How does an antibody grip a helical surface where greasy and charged side chains lie side by side? This site on a DUF3077 domain-containing protein from Pseudomonas mixes aromatic rings and aliphatic groups with histidines and carboxylates. A binder has to cover the nonpolar parts while leaving the polar ones either a partner or access to water.

Target sequence: MPLREALEQVSQLLFHAKHLARDAALERDDRYAWAAHYFSEMGKAIVDDLCLGSWPAAGEGQRAG

Starting antibody Fv: VH: QVQLVQSGAEVKKPGSSVKVSCKASGGNFIIEFIGWVRQAPGQGLEWVGSVFIVIGKANYARKFQGRVTITADKSSNIAYMELTSLRFEDTAVYYCAREELLLHSDHSKPPSLHLDVWGQGTTVTVSS VL: QSALTQPPSASGSPGQSVTISCTGTYNDKDFSSSVSWYQQHAGKVPKLMIFEGSKRPSGVPDRFSGSKSGNTASLTVSGLQAEDEADYYCSSFDFKEEAFVFGGGTKLTVL

Folding the sequences together gives this model.
Amino acid sequence: MPLREALEQVSQLLFHAKHLARDAALERDDRYAWAAHYFSEMGKAIVDDLCLGSWPAAGEGQRAG
Amino acid sequence: QVQLVQSGAEVKKPGSSVKVSCKASGGNFIIEFIGWVRQAPGQGLEWVGSVFIVIGKANYARKFQGRVTITADKSSNIAYMELTSLRFEDTAVYYCAREELLLHSDHSKPPSLHLDVWGQGTTVTVSS
Amino acid sequence: QSALTQPPSASGSPGQSVTISCTGTYNDKDFSSSVSWYQQHAGKVPKLMIFEGSKRPSGVPDRFSGSKSGNTASLTVSGLQAEDEADYYCSSFDFKEEAFVFGGGTKLTVL
Repeated sequence: MPLREALEQVSQLLFHAKHLARDAALERDDRYAWAAHYFSEMGKAIVDDLCLGSWPAAGEGQRAG
Repeated sequence: QVQLVQSGAEVKKPGSSVKVSCKASGGNFIIEFIGWVRQAPGQGLEWVGSVFIVIGKANYARKFQGRVTITADKSSNIAYMELTSLRFEDTAVYYCAREELLLHSDHSKPPSLHLDVWGQGTTVTVSS
Repeated sequence: QSALTQPPSASGSPGQSVTISCTGTYNDKDFSSSVSWYQQHAGKVPKLMIFEGSKRPSGVPDRFSGSKSGNTASLTVSGLQAEDEADYYCSSFDFKEEAFVFGGGTKLTVL
């Protein structure tokens, strides 16, 4: 479960962060804001790790043909 | 299936440090947190902190901030908890547990976390 | 960091139902949907019984049920059996503190 699954998880984290941020504003409730912050932090951590090229090495790039 | 296996019991003097290990096996996750929960004799469960294994980012309960360091070795899939300046009240069983984050497509509810797999526990005794 | 509120003890006779409450530190209408419950027999490791307020992991008998009511979560053990005698802990994750919080635990005695 390499690059594609990691990007799908980031997409889900950002989806939740986006909606939690809106809910924080609409409900005026900082608990939603803190949850949005947490999910943004996790999403950033995964992306930073991807940018370091630390994922399973061989399979992803070989199908670019 | 995920299993968590911890290092053996420790007997320590006040003012010293202890480092407990937790090896995760059978897991294959990109997002994985290992949390640490302790239980003093006759007492309840108390969360100490956790680490996001992939990048080694740790969070700590405020009570332990400054005395605890939680780390991970991604290549071996081992998490560590080191507690320094030990006191008699640090005598406890220290559990590691996997923290599972469930993401929902129903965005009307905050996602939640829980501790789904537990290690066997490591007894740390602080005595003179 | 505040503990969640649980009764310190509960009891029932075999075959009866027992309900253990867990009240969040803040008056939060969504608290109970985030609660997990753990069973711990004396000298054993804790075991996850309920998550997300009412969901059961595979292998947990359906006589263990969770209910949700705003800021109060409940664990109900129906058809009480001798092996249900254990300590029960509720827990939730605090996104501001980025930390789990546990209740003080409830000792369930089977009479």

The prefixes H: and L: mark the binder's heavy and light chains, and residues without a prefix belong to the target. Numbering runs sequentially along each chain. All structures and binding changes here are a computer's predictions rather than experimental observations.

## Design 1: L:Phe95

What comes of changing L:Phe95 to Trp in CDR-L3? The change is predicted to be damaging. Phenylalanine nestles among Trp34, Ala35, Tyr38 and Phe39, whereas tryptophan loses Trp34, and H:Pro110 also parts from Tyr32. The larger indole may fit this aromatic cluster less well.

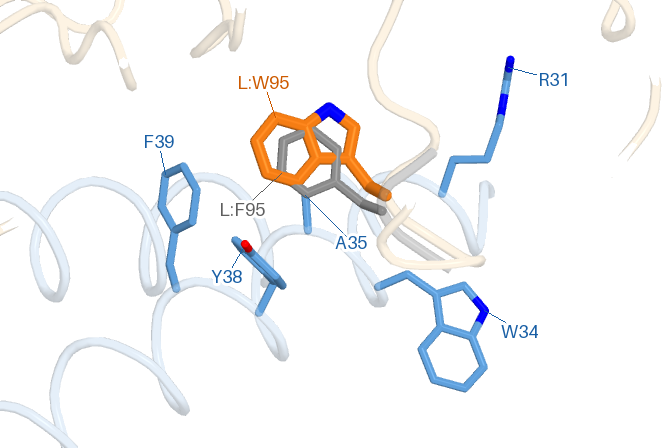
L:Phe95 to Trp, with the old side chain gray, the new one orange, and target residues including Trp34, Tyr38 and Phe39 blue. These views use one predicted model apiece and draw its polar contacts as dashes; the text follows the consensus of the predictions, so the two can differ.

## Design 2: L:Lys96 and L:Glu98

How do L:Lys96 to Tyr and L:Glu98 to Met fare together? This CDR-L3 pair is predicted to be damaging. The lysine lies against Trp34, and the glutamate against Tyr38, close to the similarly charged Glu41. Removing that repulsion sounds helpful, but the variant cannot be placed reliably, so its contacts offer no explanation.

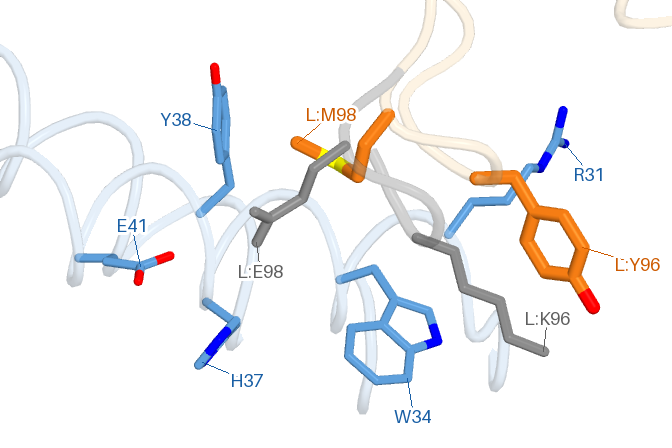
L:Lys96 to Tyr and L:Glu98 to Met, beside Trp34, Tyr38 and Glu41.

## Design 3: H:Lys57

What does H:Lys57 to Asn do in CDR-H2? The predicted effect is damaging. Lysine forms a salt bridge with Glu41, while the shorter, neutral asparagine only grazes Ala45. Losing the charge pair is the likely cost.

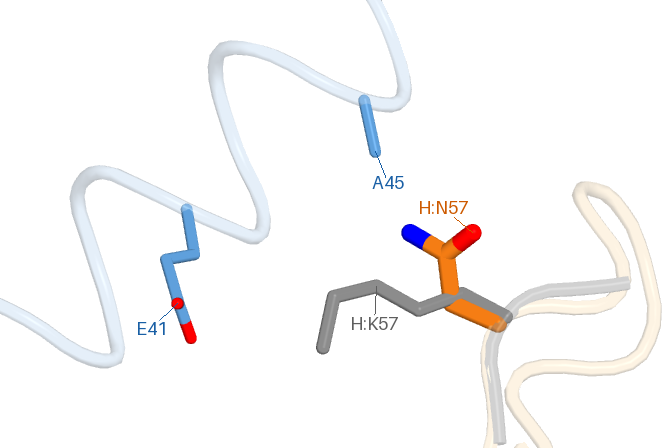
H:Lys57 to Asn, with Glu41 and Ala45.

## Design 4: L:Ser33

What happens with L:Ser33 to Tyr in CDR-L1? It is predicted to be advantageous and is carried forward. Neither residue touches the target consistently, and H:Pro110 loses its contact with Tyr32, so the contacts leave the gain unexplained.

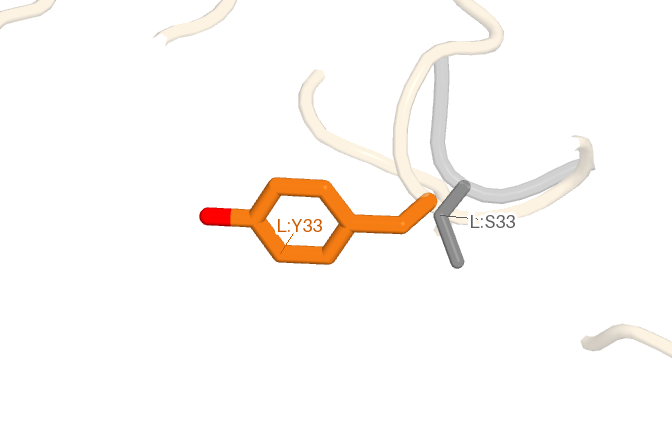
L:Ser33 to Tyr, with no target residue near enough to draw.

## Design 5: H:Ser105

How does the best design so far respond to H:Ser105 to Glu in CDR-H3? The change is predicted to be severely damaging. Serine brushes Gln12, but glutamate finds no lasting partner, and the binder shifts. H:Leu103 leaves Leu13, H:Pro111 trades His16 for Leu20, and L:Asp30 loses its hydrogen bond to Tyr32. The loop may have trouble accommodating a larger, charged group.

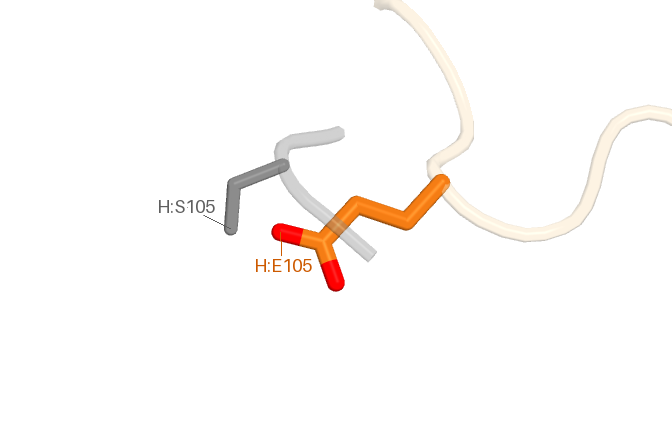
H:Ser105 to Glu, with the earlier binder overlaid on the new pose and no target residue in range.

## Design 6: L:Phe93

What follows from L:Phe93 to Leu in CDR-L3? A strongly damaging effect is predicted. Phenylalanine rests against Tyr38, and the leucine variant has no dependable docked position. Since both are hydrophobic, the ring's flat shape or reach may be what matters.

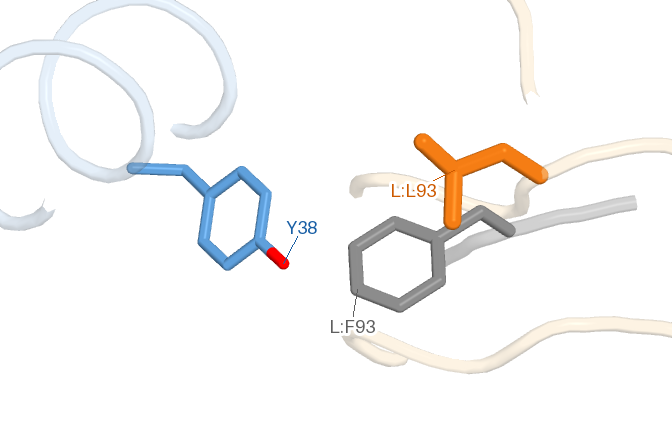
L:Phe93 to Leu, next to Tyr38.

## Design 7: H:Ser105

What about H:Ser105 to Val? Valine is predicted to be damaging. The faint touch on Gln12 disappears, as does the hydrogen bond from L:Asp30 to Tyr32, although H:Ile30, H:Phe33 and H:Phe52 gain packing. Taken with glutamate, this suggests that the loop prefers a small, neutral, polar residue here.

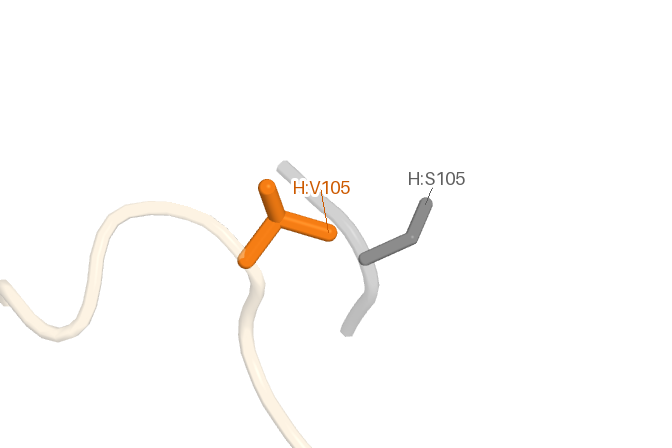
H:Ser105 to Val, with the earlier binder superimposed on the new pose and no target residue nearby.

## Design 8: H:Leu103

How does H:Leu103 to Phe play out in CDR-H3? The prediction is that it is damaging. Both side chains meet Gln12, Leu13 and His16, so no lost partner accounts for the result. A rigid ring may simply follow the helix surface less closely.

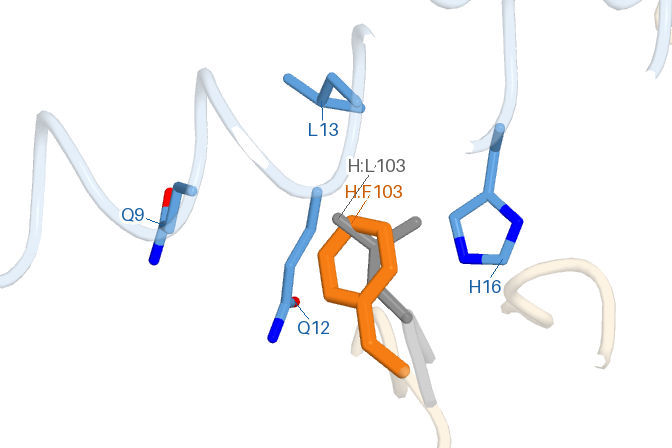
H:Leu103 to Phe, alongside Gln9, Gln12, Leu13 and His16.

## Design 9: H:Leu113

What is the effect of H:Leu113 to Val, further along CDR-H3? The shortening is predicted to be damaging. Leucine just reaches Tyr38, while valine makes no stable contact. H:Leu103 gains Phe39, but H:Val54 loses Asp49 and H:Pro111 loses His16, hinting that H:Leu113 helps position other residues.

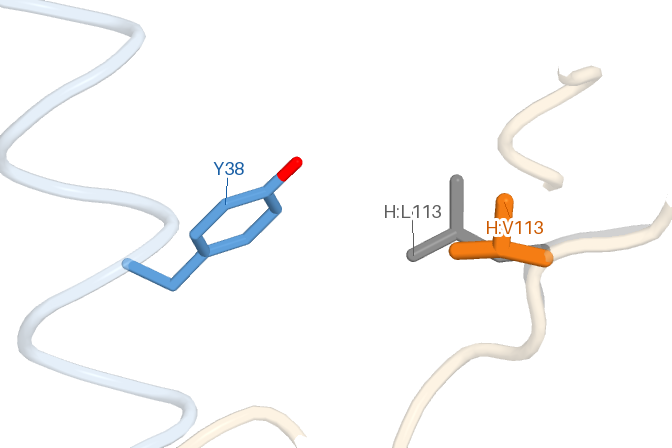
H:Leu113 to Val, shown with Tyr38.

## Design 10: H:Ile30 and L:Glu98

What if H:Ile30 to Thr in CDR-H1 accompanies L:Glu98 to Tyr in CDR-L3? Together they are predicted to be highly damaging. Beforehand, the isoleucine covers Met1, Pro2, Glu5 and Gln9, and the glutamate leans on Tyr38. Afterward, no trustworthy arrangement emerges. Lost nonpolar surface or added bulk could be responsible, but the two changes cannot be separated.

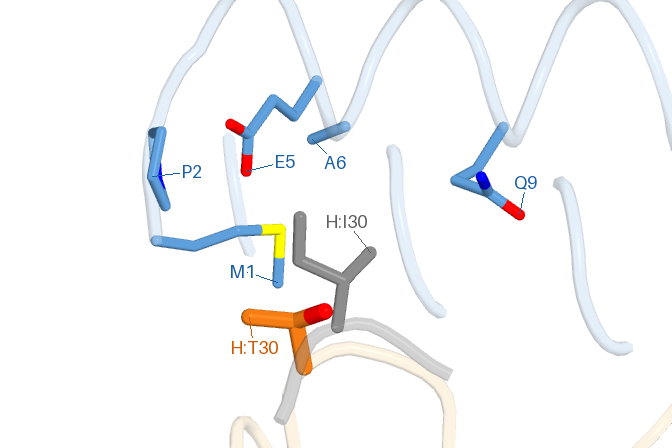
H:Ile30 to Thr, with the variant laid onto the earlier pose near Met1, Pro2, Glu5 and Gln9.

## Design 11: L:Phe95

Where does L:Phe95 to Tyr lead? Tyrosine is predicted to be advantageous and joins L:Tyr33 in the best design so far. It keeps Trp34, Ala35, Tyr38 and Phe39, though H:Val54 loses Asp49. Unlike tryptophan, it preserves the ring size that seems to suit this cluster. Its hydroxyl adds polarity, but no new contact explains the gain.

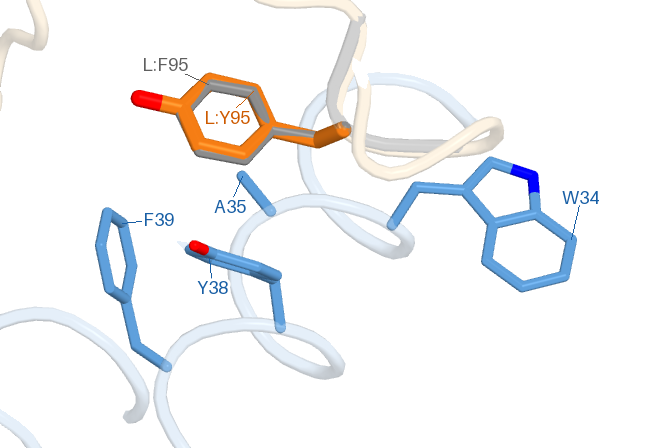
L:Phe95 to Tyr, among Trp34, Ala35, Tyr38 and Phe39.

## Design 12: L:Tyr95

And what of L:Tyr95 to Asn? This is predicted to be very damaging. Tyrosine spans Trp34, Ala35, Tyr38 and Phe39, whereas with asparagine the binder's placement becomes uncertain. A small polar amide probably cannot replace the ring's broad packing surface.

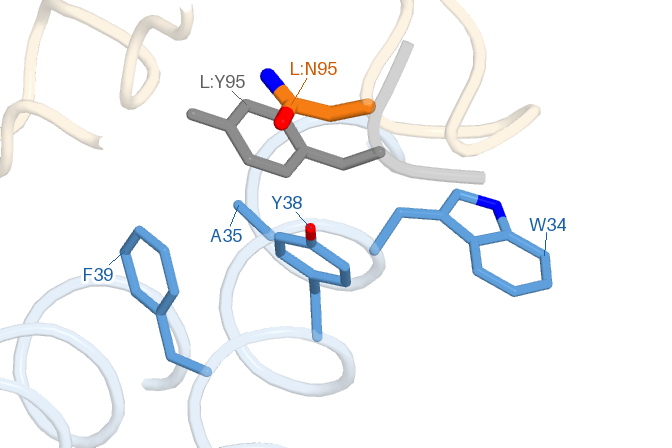
L:Tyr95 to Asn, with Trp34, Ala35, Tyr38 and Phe39.

## Design 13: H:Ile55

How does H:Ile55 to Val fare in CDR-H2? It is predicted to be tolerated, with no clear difference, and isoleucine stays. Valine keeps Ala45 and exchanges Asp49 for Ile46, so either branched side chain appears to cover this stretch adequately.

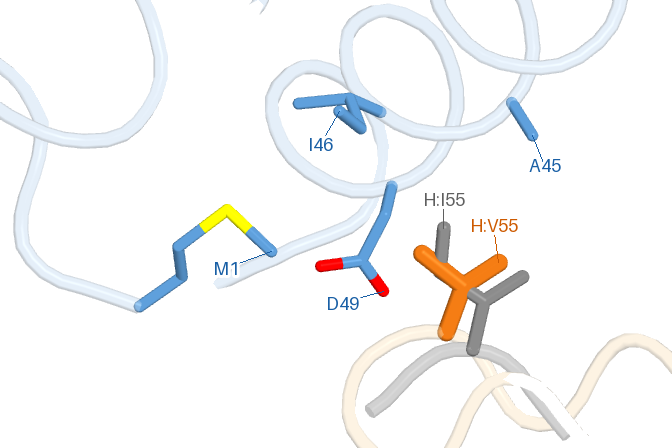
H:Ile55 to Val, near Met1, Ala45, Ile46 and Asp49.

## Design 14: H:Phe33 and L:Asp28

What results from H:Phe33 to Lys in CDR-H1 together with L:Asp28 to Pro in CDR-L1? The combination is predicted to be advantageous, and both changes are kept. Phenylalanine's packing against Met42 gives way to a hydrogen bond from lysine to Tyr38. Proline gives up aspartate's salt bridge with Arg31 and has no regular partner.

Elsewhere, H:Asn28 gains a hydrogen bond to Glu5, H:Ile30 reaches Ala6 and H:Phe52 picks up Met42. H:Ile31 leaves Ile46, and H:Lys57 loses packing against Glu41 but keeps the salt bridge. The new hydrogen bonds may help, or proline may stiffen its loop, but neither change can be credited alone.

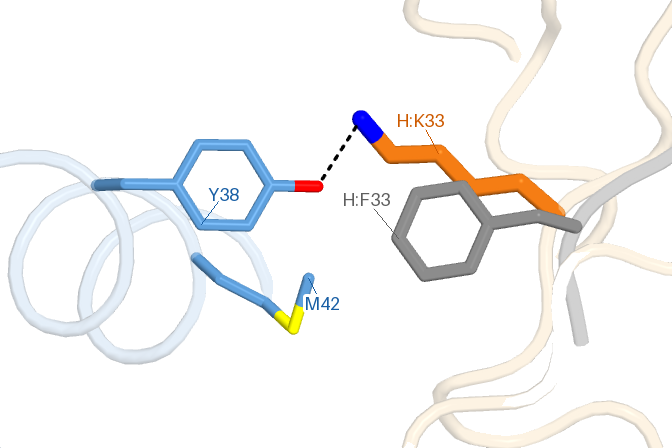
H:Phe33 to Lys, beside Tyr38 and Met42.

## Design 15: H:Val54

What does H:Val54 to Tyr bring to CDR-H2? The ring is predicted to be tolerated but about neutral, so valine remains. Either residue touches Met1. New packing of H:Ile55 on Met1 and H:Lys57 on Glu41 may offset the lost hydrogen bond between H:Asn28 and Glu5.

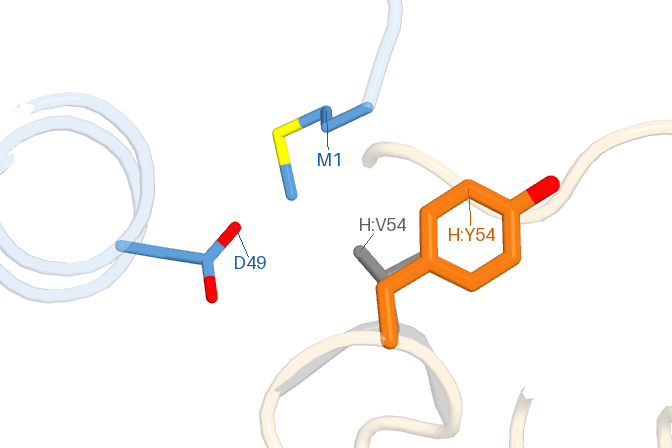
H:Val54 to Tyr, with Met1 and Asp49.

## Design 16: H:Leu103 and L:Asp30

How do H:Leu103 to Ile in CDR-H3 and L:Asp30 to Gly in CDR-L1 combine? Their joint effect is predicted to be damaging. Isoleucine holds Gln12 and Leu13 but misses His16. Glycine removes a negative charge near Asp29, along with the packing against Tyr32. L:Lys29 picks up Tyr32 and forms a salt bridge with Glu27, apparently too little compensation. Either change could be at fault.

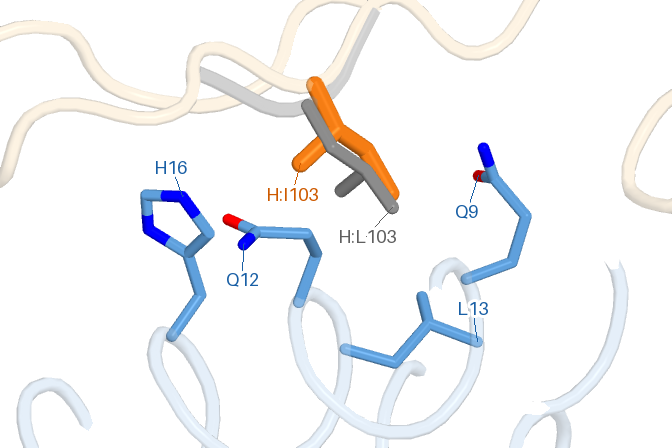
H:Leu103 to Ile, alongside Gln9, Gln12, Leu13 and His16.

## Design 17: L:Phe31

What happens on changing L:Phe31 to Tyr in CDR-L1? The hydroxyl is predicted to be tolerated, with little net effect, and is not adopted. Phenylalanine contacts Leu20, Tyr32 and Ala35, while tyrosine retains only Leu20. The contacts do not show why this loss goes unpenalized.

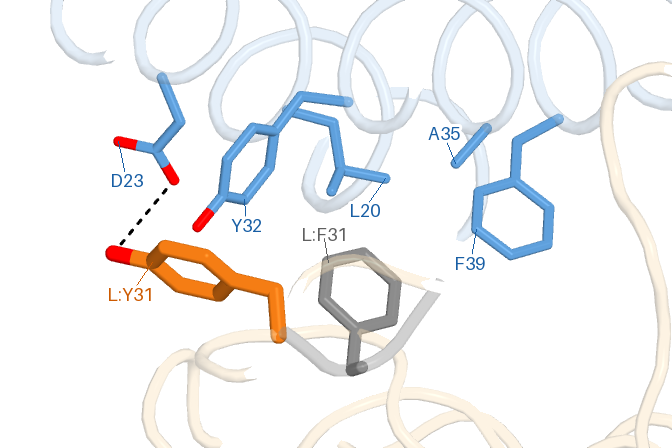
L:Phe31 to Tyr, with neighbors including Leu20, Tyr32 and Ala35.

## Design 18: H:Pro110

What comes of H:Pro110 to Phe in CDR-H3? It is predicted to be tolerated, leaving the design about level, and proline stays. In the best design so far, this proline has no persistent target contact. Phenylalanine reaches Leu20 as L:Phe31 loses it, and L:Lys29 engages Glu27 and Tyr32. One ring may largely be replacing another on the same patch.

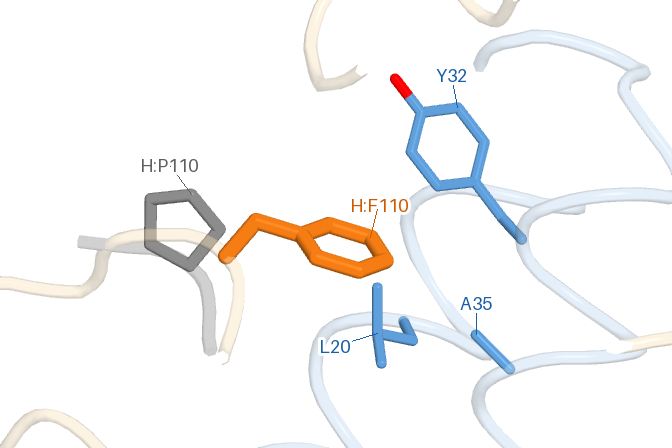
H:Pro110 to Phe, near Leu20, Tyr32 and Ala35.

## The resulting design

The best design overall carries L:Ser33 to Tyr, L:Phe95 to Tyr, H:Phe33 to Lys and L:Asp28 to Pro. It is predicted to bind far better than the starting design, although confidence in its modelled interface is only moderate.

Its sequence: VH: QVQLVQSGAEVKKPGSSVKVSCKASGGNFIIEKIGWVRQAPGQGLEWVGSVFIVIGKANYARKFQGRVTITADKSSNIAYMELTSLRFEDTAVYYCAREELLLHSDHSKPPSLHLDVWGQGTTVTVSS VL: QSALTQPPSASGSPGQSVTISCTGTYNPKDFSYSVSWYQQHAGKVPKLMIFEGSKRPSGVPDRFSGSKSGNTASLTVSGLQAEDEADYYCSSFDYKEEAFVFGGGTKLTVL

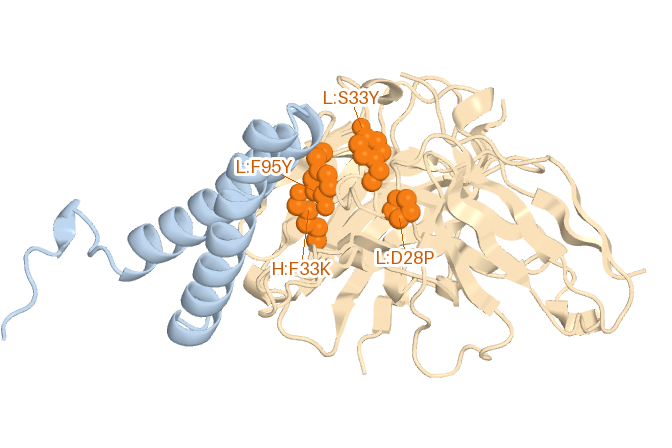
The whole final complex, with the target pale blue, the binder pale orange and the side chains that differ from the start as orange spheres.

The predictions favor aromatic rings against the target's aromatic cluster. At L:95, facing Trp34, Ala35, Tyr38 and Phe39, tyrosine does best, followed by phenylalanine. At L:93, phenylalanine suits Tyr38. On the heavy chain, they favor leucine at H:103 against Gln12, Leu13 and His16, and lysine at H:57 opposite Glu41. H:Ile30, H:Ile31, H:Phe52, H:Leu101 and H:Pro111 supply further nonpolar packing.

Positions with little direct contact also count, with H:Ser105, H:Leu113 and L:Tyr33 each preferred to the alternatives tried. H:Lys33 and L:Pro28 are supported only as a pair, and there is some latitude at H:54, H:55, H:110 and L:31.

The predictions argue against removing the rings at L:93 and L:95, placing tryptophan at L:95 or phenylalanine at H:103, giving up the salt bridge to Glu41, and enlarging H:Ser105. Removing an apparent charge clash also calls for care: the designs replacing L:Glu98 or L:Asp30 all fare worse, though each includes a second change that may be the cause.